A patch of hydrophobic side chains ringed by charges poses an awkward chemical problem. A binder has to cover the greasy part while leaving the charged groups either a partner or access to water. That was the situation on this largely helical target, a tetrapyrrole biosynthesis glutamyl-tRNA reductase dimerisation domain-containing protein from candidate phyla bacteria.

The target sequence: MTDTSIVTLRQKLEALIVRELEKGLAGDQITGERAHEIANIVLEAVPEDVTDSELVKIIPTLDDKASELAPVVYKILSERDELERTKQLGQLRGMIRSMQNG

The starting design, a 73-residue minibinder: MSEEKEEKEEEERRKKKKKKFIEFLIRARGDLEEMLEEVEKSKGKDSSELEEEIKSTIKFIDKLIEDIKKQLS

In silico complex, binder last:
């Protein structure tokens, strides 16, 4: 049952979490035991069948549950803010150009 | 003294956490493989650097799972 190629917010979150754990373990910032705890926290907080709208509310709380996840939370929230700002700026620029006939 | 019981209960909790960590890693591995397929489809941007990052992370996951399974057996 893996014939869909859709990448969800949950899948992106989990990929980023693994990358953060890799960095922490390689740099001796996270112990193996702590990495196990963090993964447990994520599995409990993020159900496999979570919706994107539910996950948007859960992601900001992960930093409180495990401070090692702060970079992941920040990256996701920043990327979502940048995408929204870019869309809004593009719409505004289009309106301005049509007014200037340019 | 029931200090030995507490140590056995904590060891069982650690094994349970390791098994859940493997579960998380397997799920994340599947996520990364799907992301890799998507990156390969989009073609031509920063794809080679991102592809290498994804592949490296998958190798890291495979090594971690192997190491943890040895700890559990």
């Amino acid at each position: 049952m893996t014939d869909t190629s859709i990448v969800t917010l949950r899948q992106k979150l989990e990929a980023l979490i693994v990358r953060e754990l890799e960095k922490g373990l390689a740099g001796d910032q996270i112990t193996g035991e702590r990495a196990h705890e963090i993964a447990n926290i994520v599995l409990e907080a993020v159900p496999e069948d979570v919706t994107d709208s539910e996950l948007v509310k859960i992601i900001p709380t992960l930093d409180d549950k495990a401070s090692e996840l702060a970079p992941v939370v920040y990256k996701i929230l920043s990327e979502r803010d940048e995408l929204e700002r870019t869309k809004q700026l593009g719409q505004l620029r289009g309106m301005i150009r049509s007014m200037q006939n340019g | 003294m029931s200090e030995e019981k507490e140590e056995k209960e904590e060891e069982e909790r650690r094994k349970k956490k390791k098994k859940k960590f493997i579960e998380f890693l397997i799920r994340a591995r599947g996520d990364l493989e799907e992301m890799l397929e998507e990156v390969e489809k989009s073609k031509g941007k920063d794809s080679s650097e991102l592809e290498e990052e994804i592949k490296s992370t998958i190798k890291f996951i495979d090594k971690l799972i192997e190491d943890i399974k040895k700890q559990l057996s």

Target and binder were modeled together, so every structure and outcome here is a prediction rather than a measurement.

The binder's first helix made most of the starting contacts, setting Phe24 against the target's Ile17, Val18, Ala39 and Leu43. Its second helix lay along the target's Val18, Arg19 and Glu22. Each variant was built by mutating the working design, the best binder up to that point, and was compared with it.

Leu50Gln, in the binder's second helix, was predicted to bind better and became the working design. Neither leucine nor glutamine held a steady contact with the target, and the binder's Lys17 stopped packing against target Glu37. The contacts did not explain the gain.

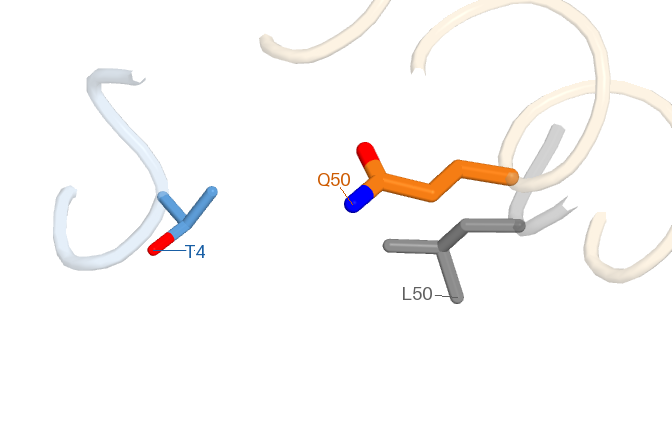
Leu50Gln near target Thr4, with the old side chain in gray, the new one in orange and the target in blue. Dashes in these pictures mark polar contacts in a single prediction; a bond that most other predictions lack is treated as absent in the text.

Glu23Ile/Ile68His was predicted to bind more tightly, and both mutations were kept. Ile68 had only grazed target His36, whereas histidine packed against it and formed a hydrogen bond. On the first helix, Ile23 brushed target Leu43, where glutamate had made no lasting contact. Both matched the chemistry opposite them, so either may have helped.

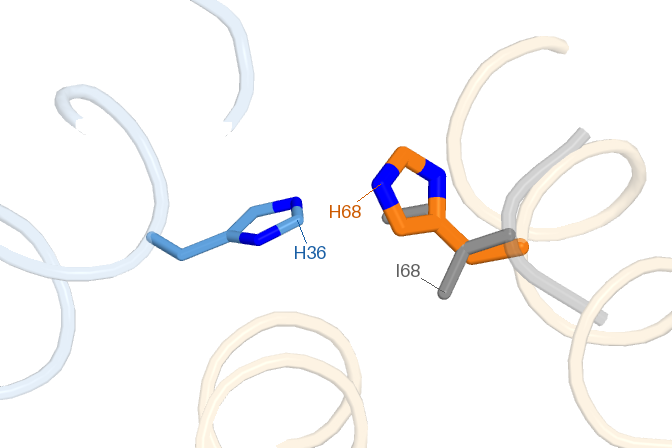
Ile68His beside the target's His36.

With Arg27Gln, the binder was predicted to bind worse. Arginine had formed a salt bridge with target Glu14, hydrogen-bonded to the backbone of Val46 and packed against Glu48. The shorter, neutral glutamine only skimmed target Glu14 and Leu43. Arginine's reach and charge apparently outweighed any repulsion from the target's nearby Arg10, and it stayed.

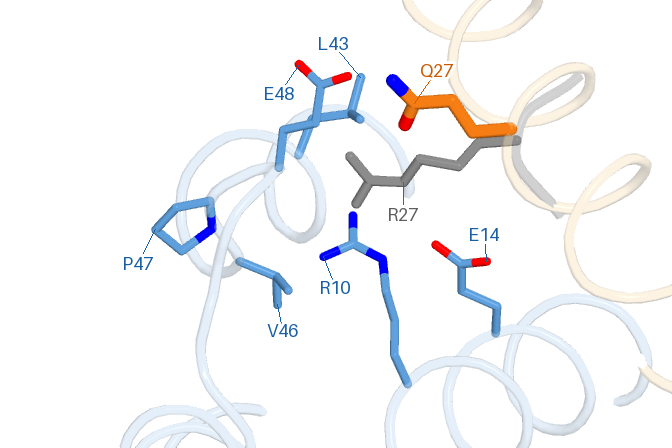
Arg27Gln among target Arg10, Glu14, Leu43, Val46 and Glu48.

Asp31Phe/Glu38Lys was predicted to bind far more weakly, with no reliable placement on the target. Asp31 had paired with target Arg10 and rested against Gln11, while Glu38 had packed against target Ile6. A phenyl ring cannot replace a salt bridge and may have crowded this polar spot, but the variant could not separate that effect from the charge reversal at 38.

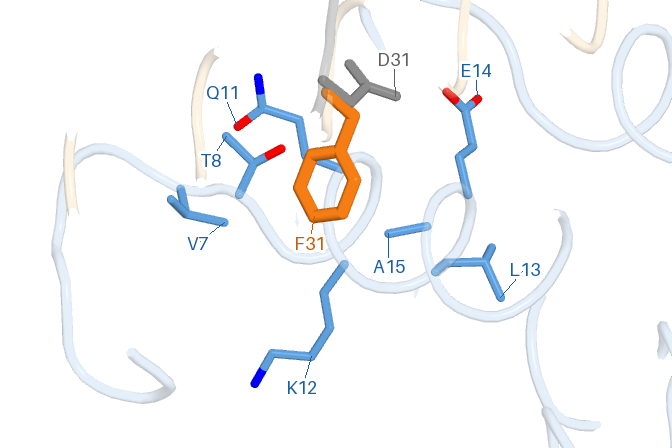
Asp31Phe, overlaid on the earlier design's pose, near target Val7, Gln11, Glu14 and Ala15.

Lys17Met/Glu51Ala/Thr57Leu was predicted to bind better and took over as the working design. Lys17 had made a backbone hydrogen bond with target Asn40, whereas methionine lay across His36, Glu37 and Asn40. Leu57 kept threonine's contact with target Arg19 and also reached Val18. Position 51 had no steady contact either way, and the binder's Lys20 switched from packing against target Asn40 to hydrogen-bonding with it. Extra nonpolar coverage was a plausible reason for the gain, though no single mutation could be credited.

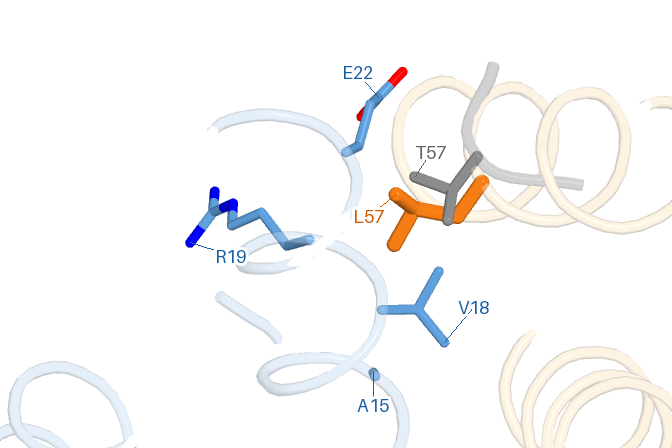
Thr57Leu facing target Ala15, Val18, Arg19 and Glu22.

For Phe24Trp/Asp31Phe/Glu38Lys, the prediction was much weaker binding, and the complex could not be modeled with confidence. Phe24 had sat in a hydrophobic pocket formed by target Ile17, Val18, Ala39, Val42 and Leu43. The other two mutations had already fared badly together, so this said little about tryptophan.

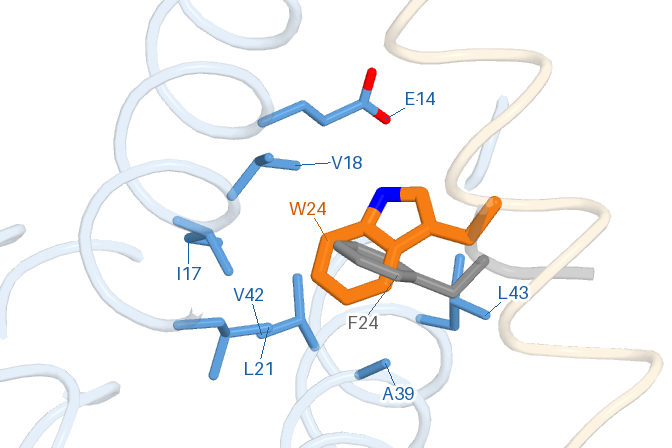
Phe24Trp amid target Ile17, Val18, Ala39, Val42 and Leu43.

Arg14Ala/Phe24Leu was predicted to bind far worse. Alanine gave up the salt bridge to target Glu33. Leucine touched target Glu14, Ala39 and Leu43 but lost the ring's contacts with Ile17, Val18 and Val42. The binder's Leu57 also left target Val18, although its Ala28 now packed there. An underfilled pocket and a missing charge pair could both have contributed.

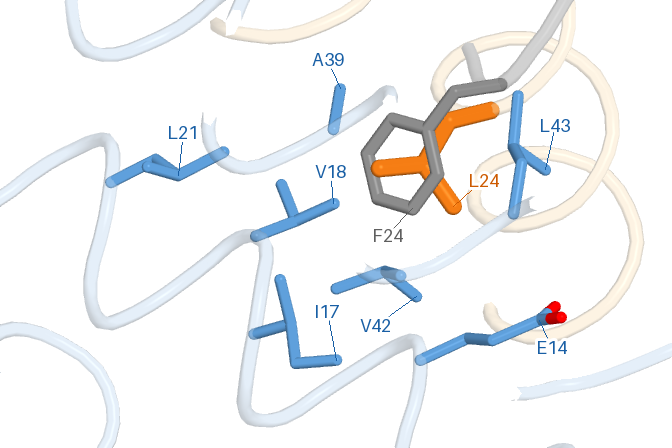
Phe24Leu with target Glu14, Ile17, Val18, Ala39, Val42 and Leu43.

Phe24Trp/Asp31Phe/Ser42Ala was also predicted to bind much worse, and its position on the target was uncertain. Ser42 had made only glancing contact with target Ile6, so it seemed to have little to lose. Suspicion fell on the enlarged ring at 24 and especially on Asp31Phe, which again removed the partner of target Arg10.

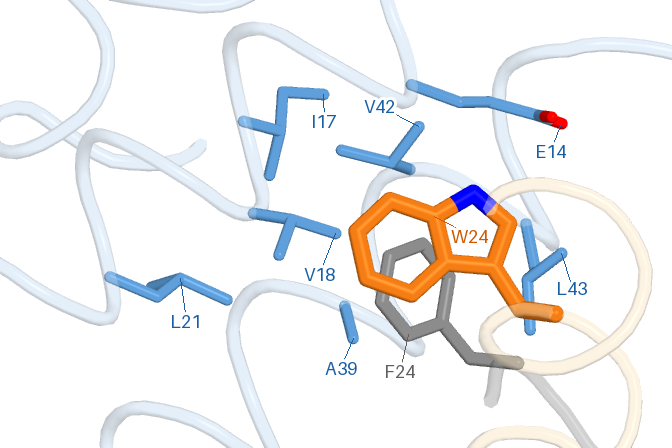
Phe24Trp shown against target Val18, Leu21, Ala39 and Leu43.

Lys5Pro/Phe21Tyr/Asp31Phe came out far weaker in predicted binding, without a dependable binding pose. Lys5 had no steady target contact, but proline can disrupt a helix. Phe21 had packed against target Ala35, His36 and Ala39, where tyrosine would bring a hydroxyl needing a partner. Asp31Phe had now accompanied large losses in several combinations, though never alone.

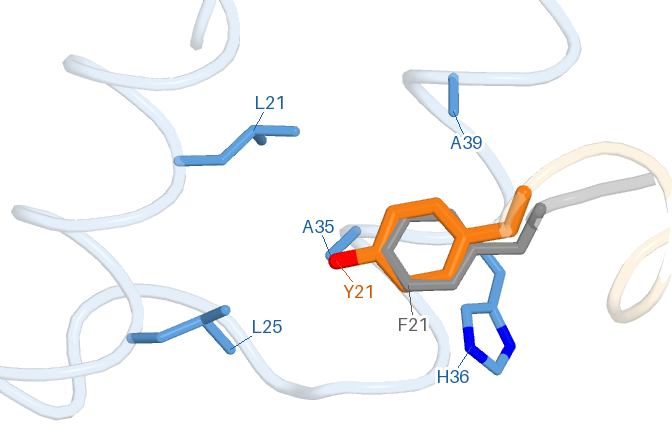
Phe21Tyr near target Leu21, Leu25, Ala35, His36 and Ala39.

Phe24Trp/Phe60Leu was predicted to bind far more weakly, again with no trustworthy arrangement of the two chains. Phe60, on the second helix, had covered target Val18 and Glu22. Both mutations altered rings that met target Val18, one growing and the other shrinking, and either could have upset the fit.

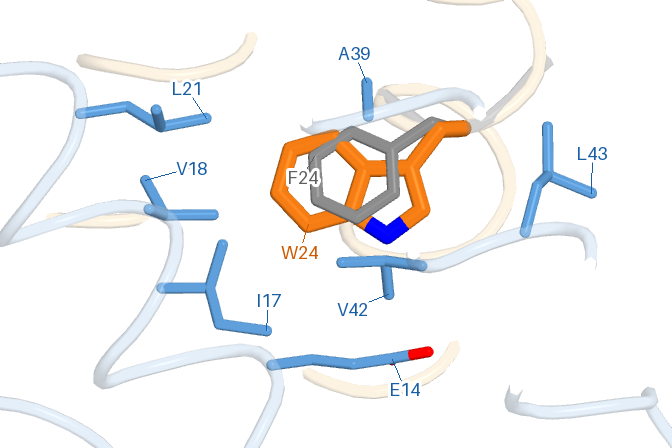
Phe24Trp alongside target Ile17, Val18, Leu21 and Val42.

Phe24Trp alone was predicted to bind about as well as the working design and was not adopted. Tryptophan preserved phenylalanine's pocket contacts, reached target Leu21 and hydrogen-bonded to Glu14, without a net benefit. The pocket evidently had room for a larger ring. That pointed to the accompanying mutations in the earlier tryptophan variants, including Phe60Leu, or to their combination with tryptophan.

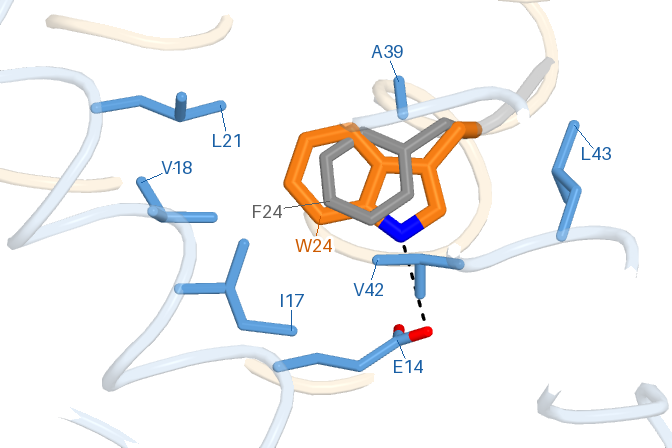
Phe24Trp surrounded by target Glu14, Ile17, Val18, Leu21, Ala39, Val42 and Leu43.

Phe24Ile/Glu34Arg/Leu57Met was predicted to bind much more weakly, and the model offered no convincing complex. Glu34 had hydrogen-bonded to target Gln11, and Leu57 had packed against target Val18 and Arg19. Like leucine, isoleucine at 24 may have been too small for the pocket, but the other two mutations left the cause open.

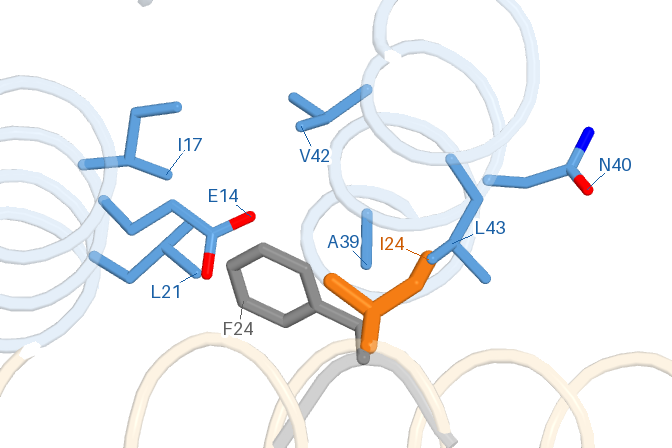
Phe24Ile, superimposed on the earlier design's pose, with target Ile17, Ala39, Val42 and Leu43.

Met35Arg/Ile61Val was predicted to bind worse. Methionine had spread over target Thr2, Val7, Gln11 and Ala15, of which arginine retained only Val7. Valine at 61 still touched target Val18, as isoleucine had. The clearer loss was at 35, where a charged tip probably suited the surface less well, although the shorter valine may also have mattered.

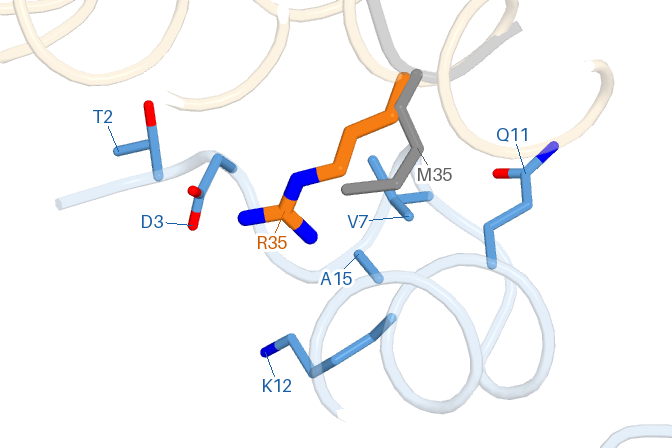
Met35Arg next to target Thr2, Val7, Gln11 and Ala15.

Weaker binding was predicted for Arg14Tyr/Lys20Asn/Glu34His. Tyrosine lost the salt bridge to target Glu33, and His34 leaned on target Gln11 without glutamate's hydrogen bond. Asn20 kept the hydrogen bond to target Asn40 and added packing there and on Leu43, while the binder's Phe60 gained target Leu21 and Leu25. The extra packing seemingly did not repay the lost polar interactions.

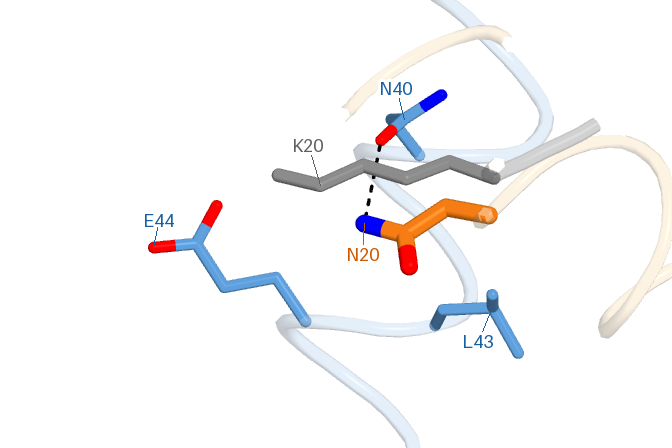
Lys20Asn opposite target Asn40, Leu43 and Glu44.

Met17Gly/Arg27Phe was predicted to bind far worse. Glycine, which also tends to destabilize helices, reduced methionine's broad contact to a light touch on target His36. Phe27 merely grazed target Glu14 and Leu43, losing arginine's salt bridge and its hydrogen bond to the target's Val46 backbone. This echoed Arg27Gln and suggested that bulk could not stand in for those bonds, though glycine may have shared the blame.

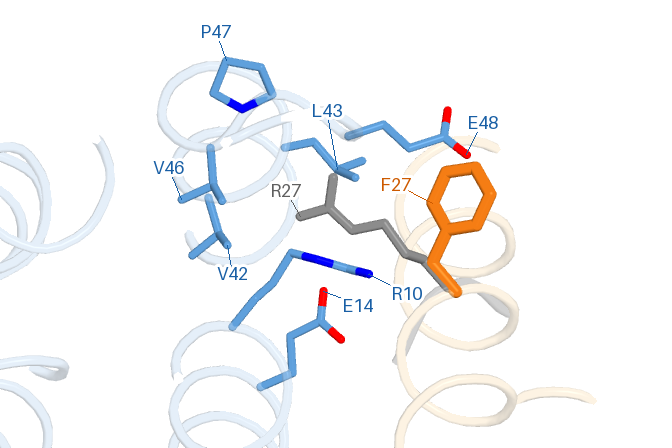
Arg27Phe near target Arg10, Glu14, Leu43 and Val46.

Glu38Lys by itself left predicted binding essentially unchanged, so the working design stood. Glutamate had lightly touched target Ile6 and Val7, whereas lysine packed against Val7 and hydrogen-bonded to Gln11. The binder's Arg13 also gained a salt bridge with target Glu33. Since this edge position accepted either charge, Asp31Phe looked the likelier source of trouble when the two were combined.

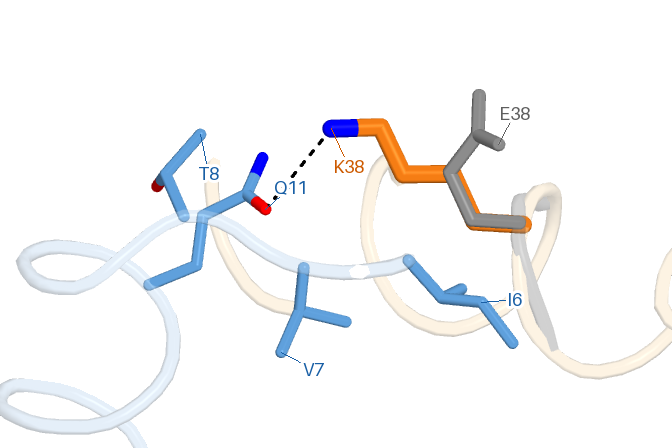
Glu38Lys beside target Ile6, Val7, Thr8 and Gln11.

Met17Lys/Phe21Tyr/Gln50Gly was predicted to bind far more weakly. Lysine kept target His36 and made a backbone hydrogen bond with Asn40, but lost methionine's packing on Glu37 and Asn40. Tyr21 touched the same residues as phenylalanine, and Gly50 lost a faint contact with target Met1 and Thr2. Elsewhere, the binder's Phe24 left target Val18, and its Lys20 traded a hydrogen bond with target Asn40 for a salt bridge with Glu44. Thinner packing, a poorly accommodated hydroxyl or a helix loosened by glycine might each have contributed.

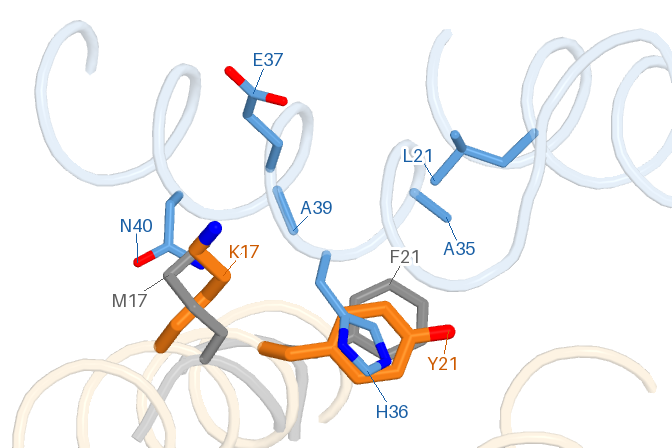
Phe21Tyr and Met17Lys with target Ala35, His36, Glu37, Ala39 and Asn40.

The best design overall therefore carried Lys17Met/Glu23Ile/Leu50Gln/Glu51Ala/Thr57Leu/Ile68His. It was predicted to bind far better than the starting design, with a confidently modeled interface.

The final sequence: MSEEKEEKEEEERRKKMKKKFIIFLIRARGDLEEMLEEVEKSKGKDSSEQAEEIKSLIKFIDKLIEDHKKQLS

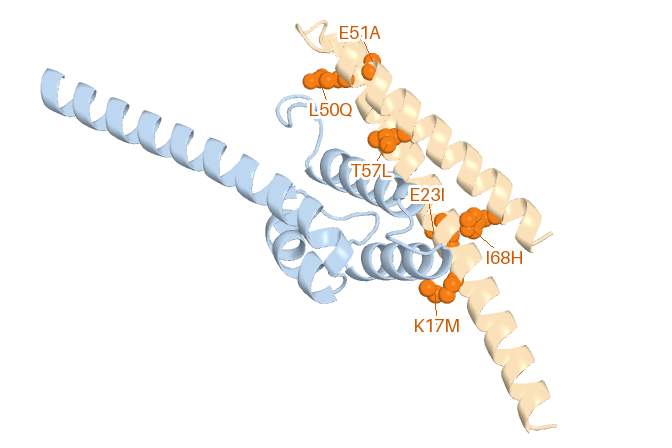
The final complex, with the target in pale blue, the binder in pale orange and the side chains that differ from the start as orange spheres.

For this target, the predictions favored an aromatic ring at binder position 24, filling the pocket of target Ile17, Val18, Ala39, Val42 and Leu43. Phenylalanine and tryptophan served about equally. Around it they favored nonpolar cover from the binder's Met17, Phe21, Ile23, Met35, Leu57, Phe60 and Ile61, along with His68 to hydrogen-bond with target His36. These preferences came from variants with several mutations, so the individual contributions remained uncertain.

At the rim, the predictions favored matched polar partners. Binder Arg27, reaching target Glu14 and the Val46 backbone, had the most direct support. The best design also kept Asp31 for target Arg10, Arg14 for target Glu33 and Glu34 for target Gln11, while position 38 tolerated either charge. The changes to avoid, on this evidence, were smaller aliphatic side chains at 24 or 60, a charge at 35, glycine within the helices, and the loss of a rim salt bridge, particularly in exchange for a bulky ring at 27 or 31.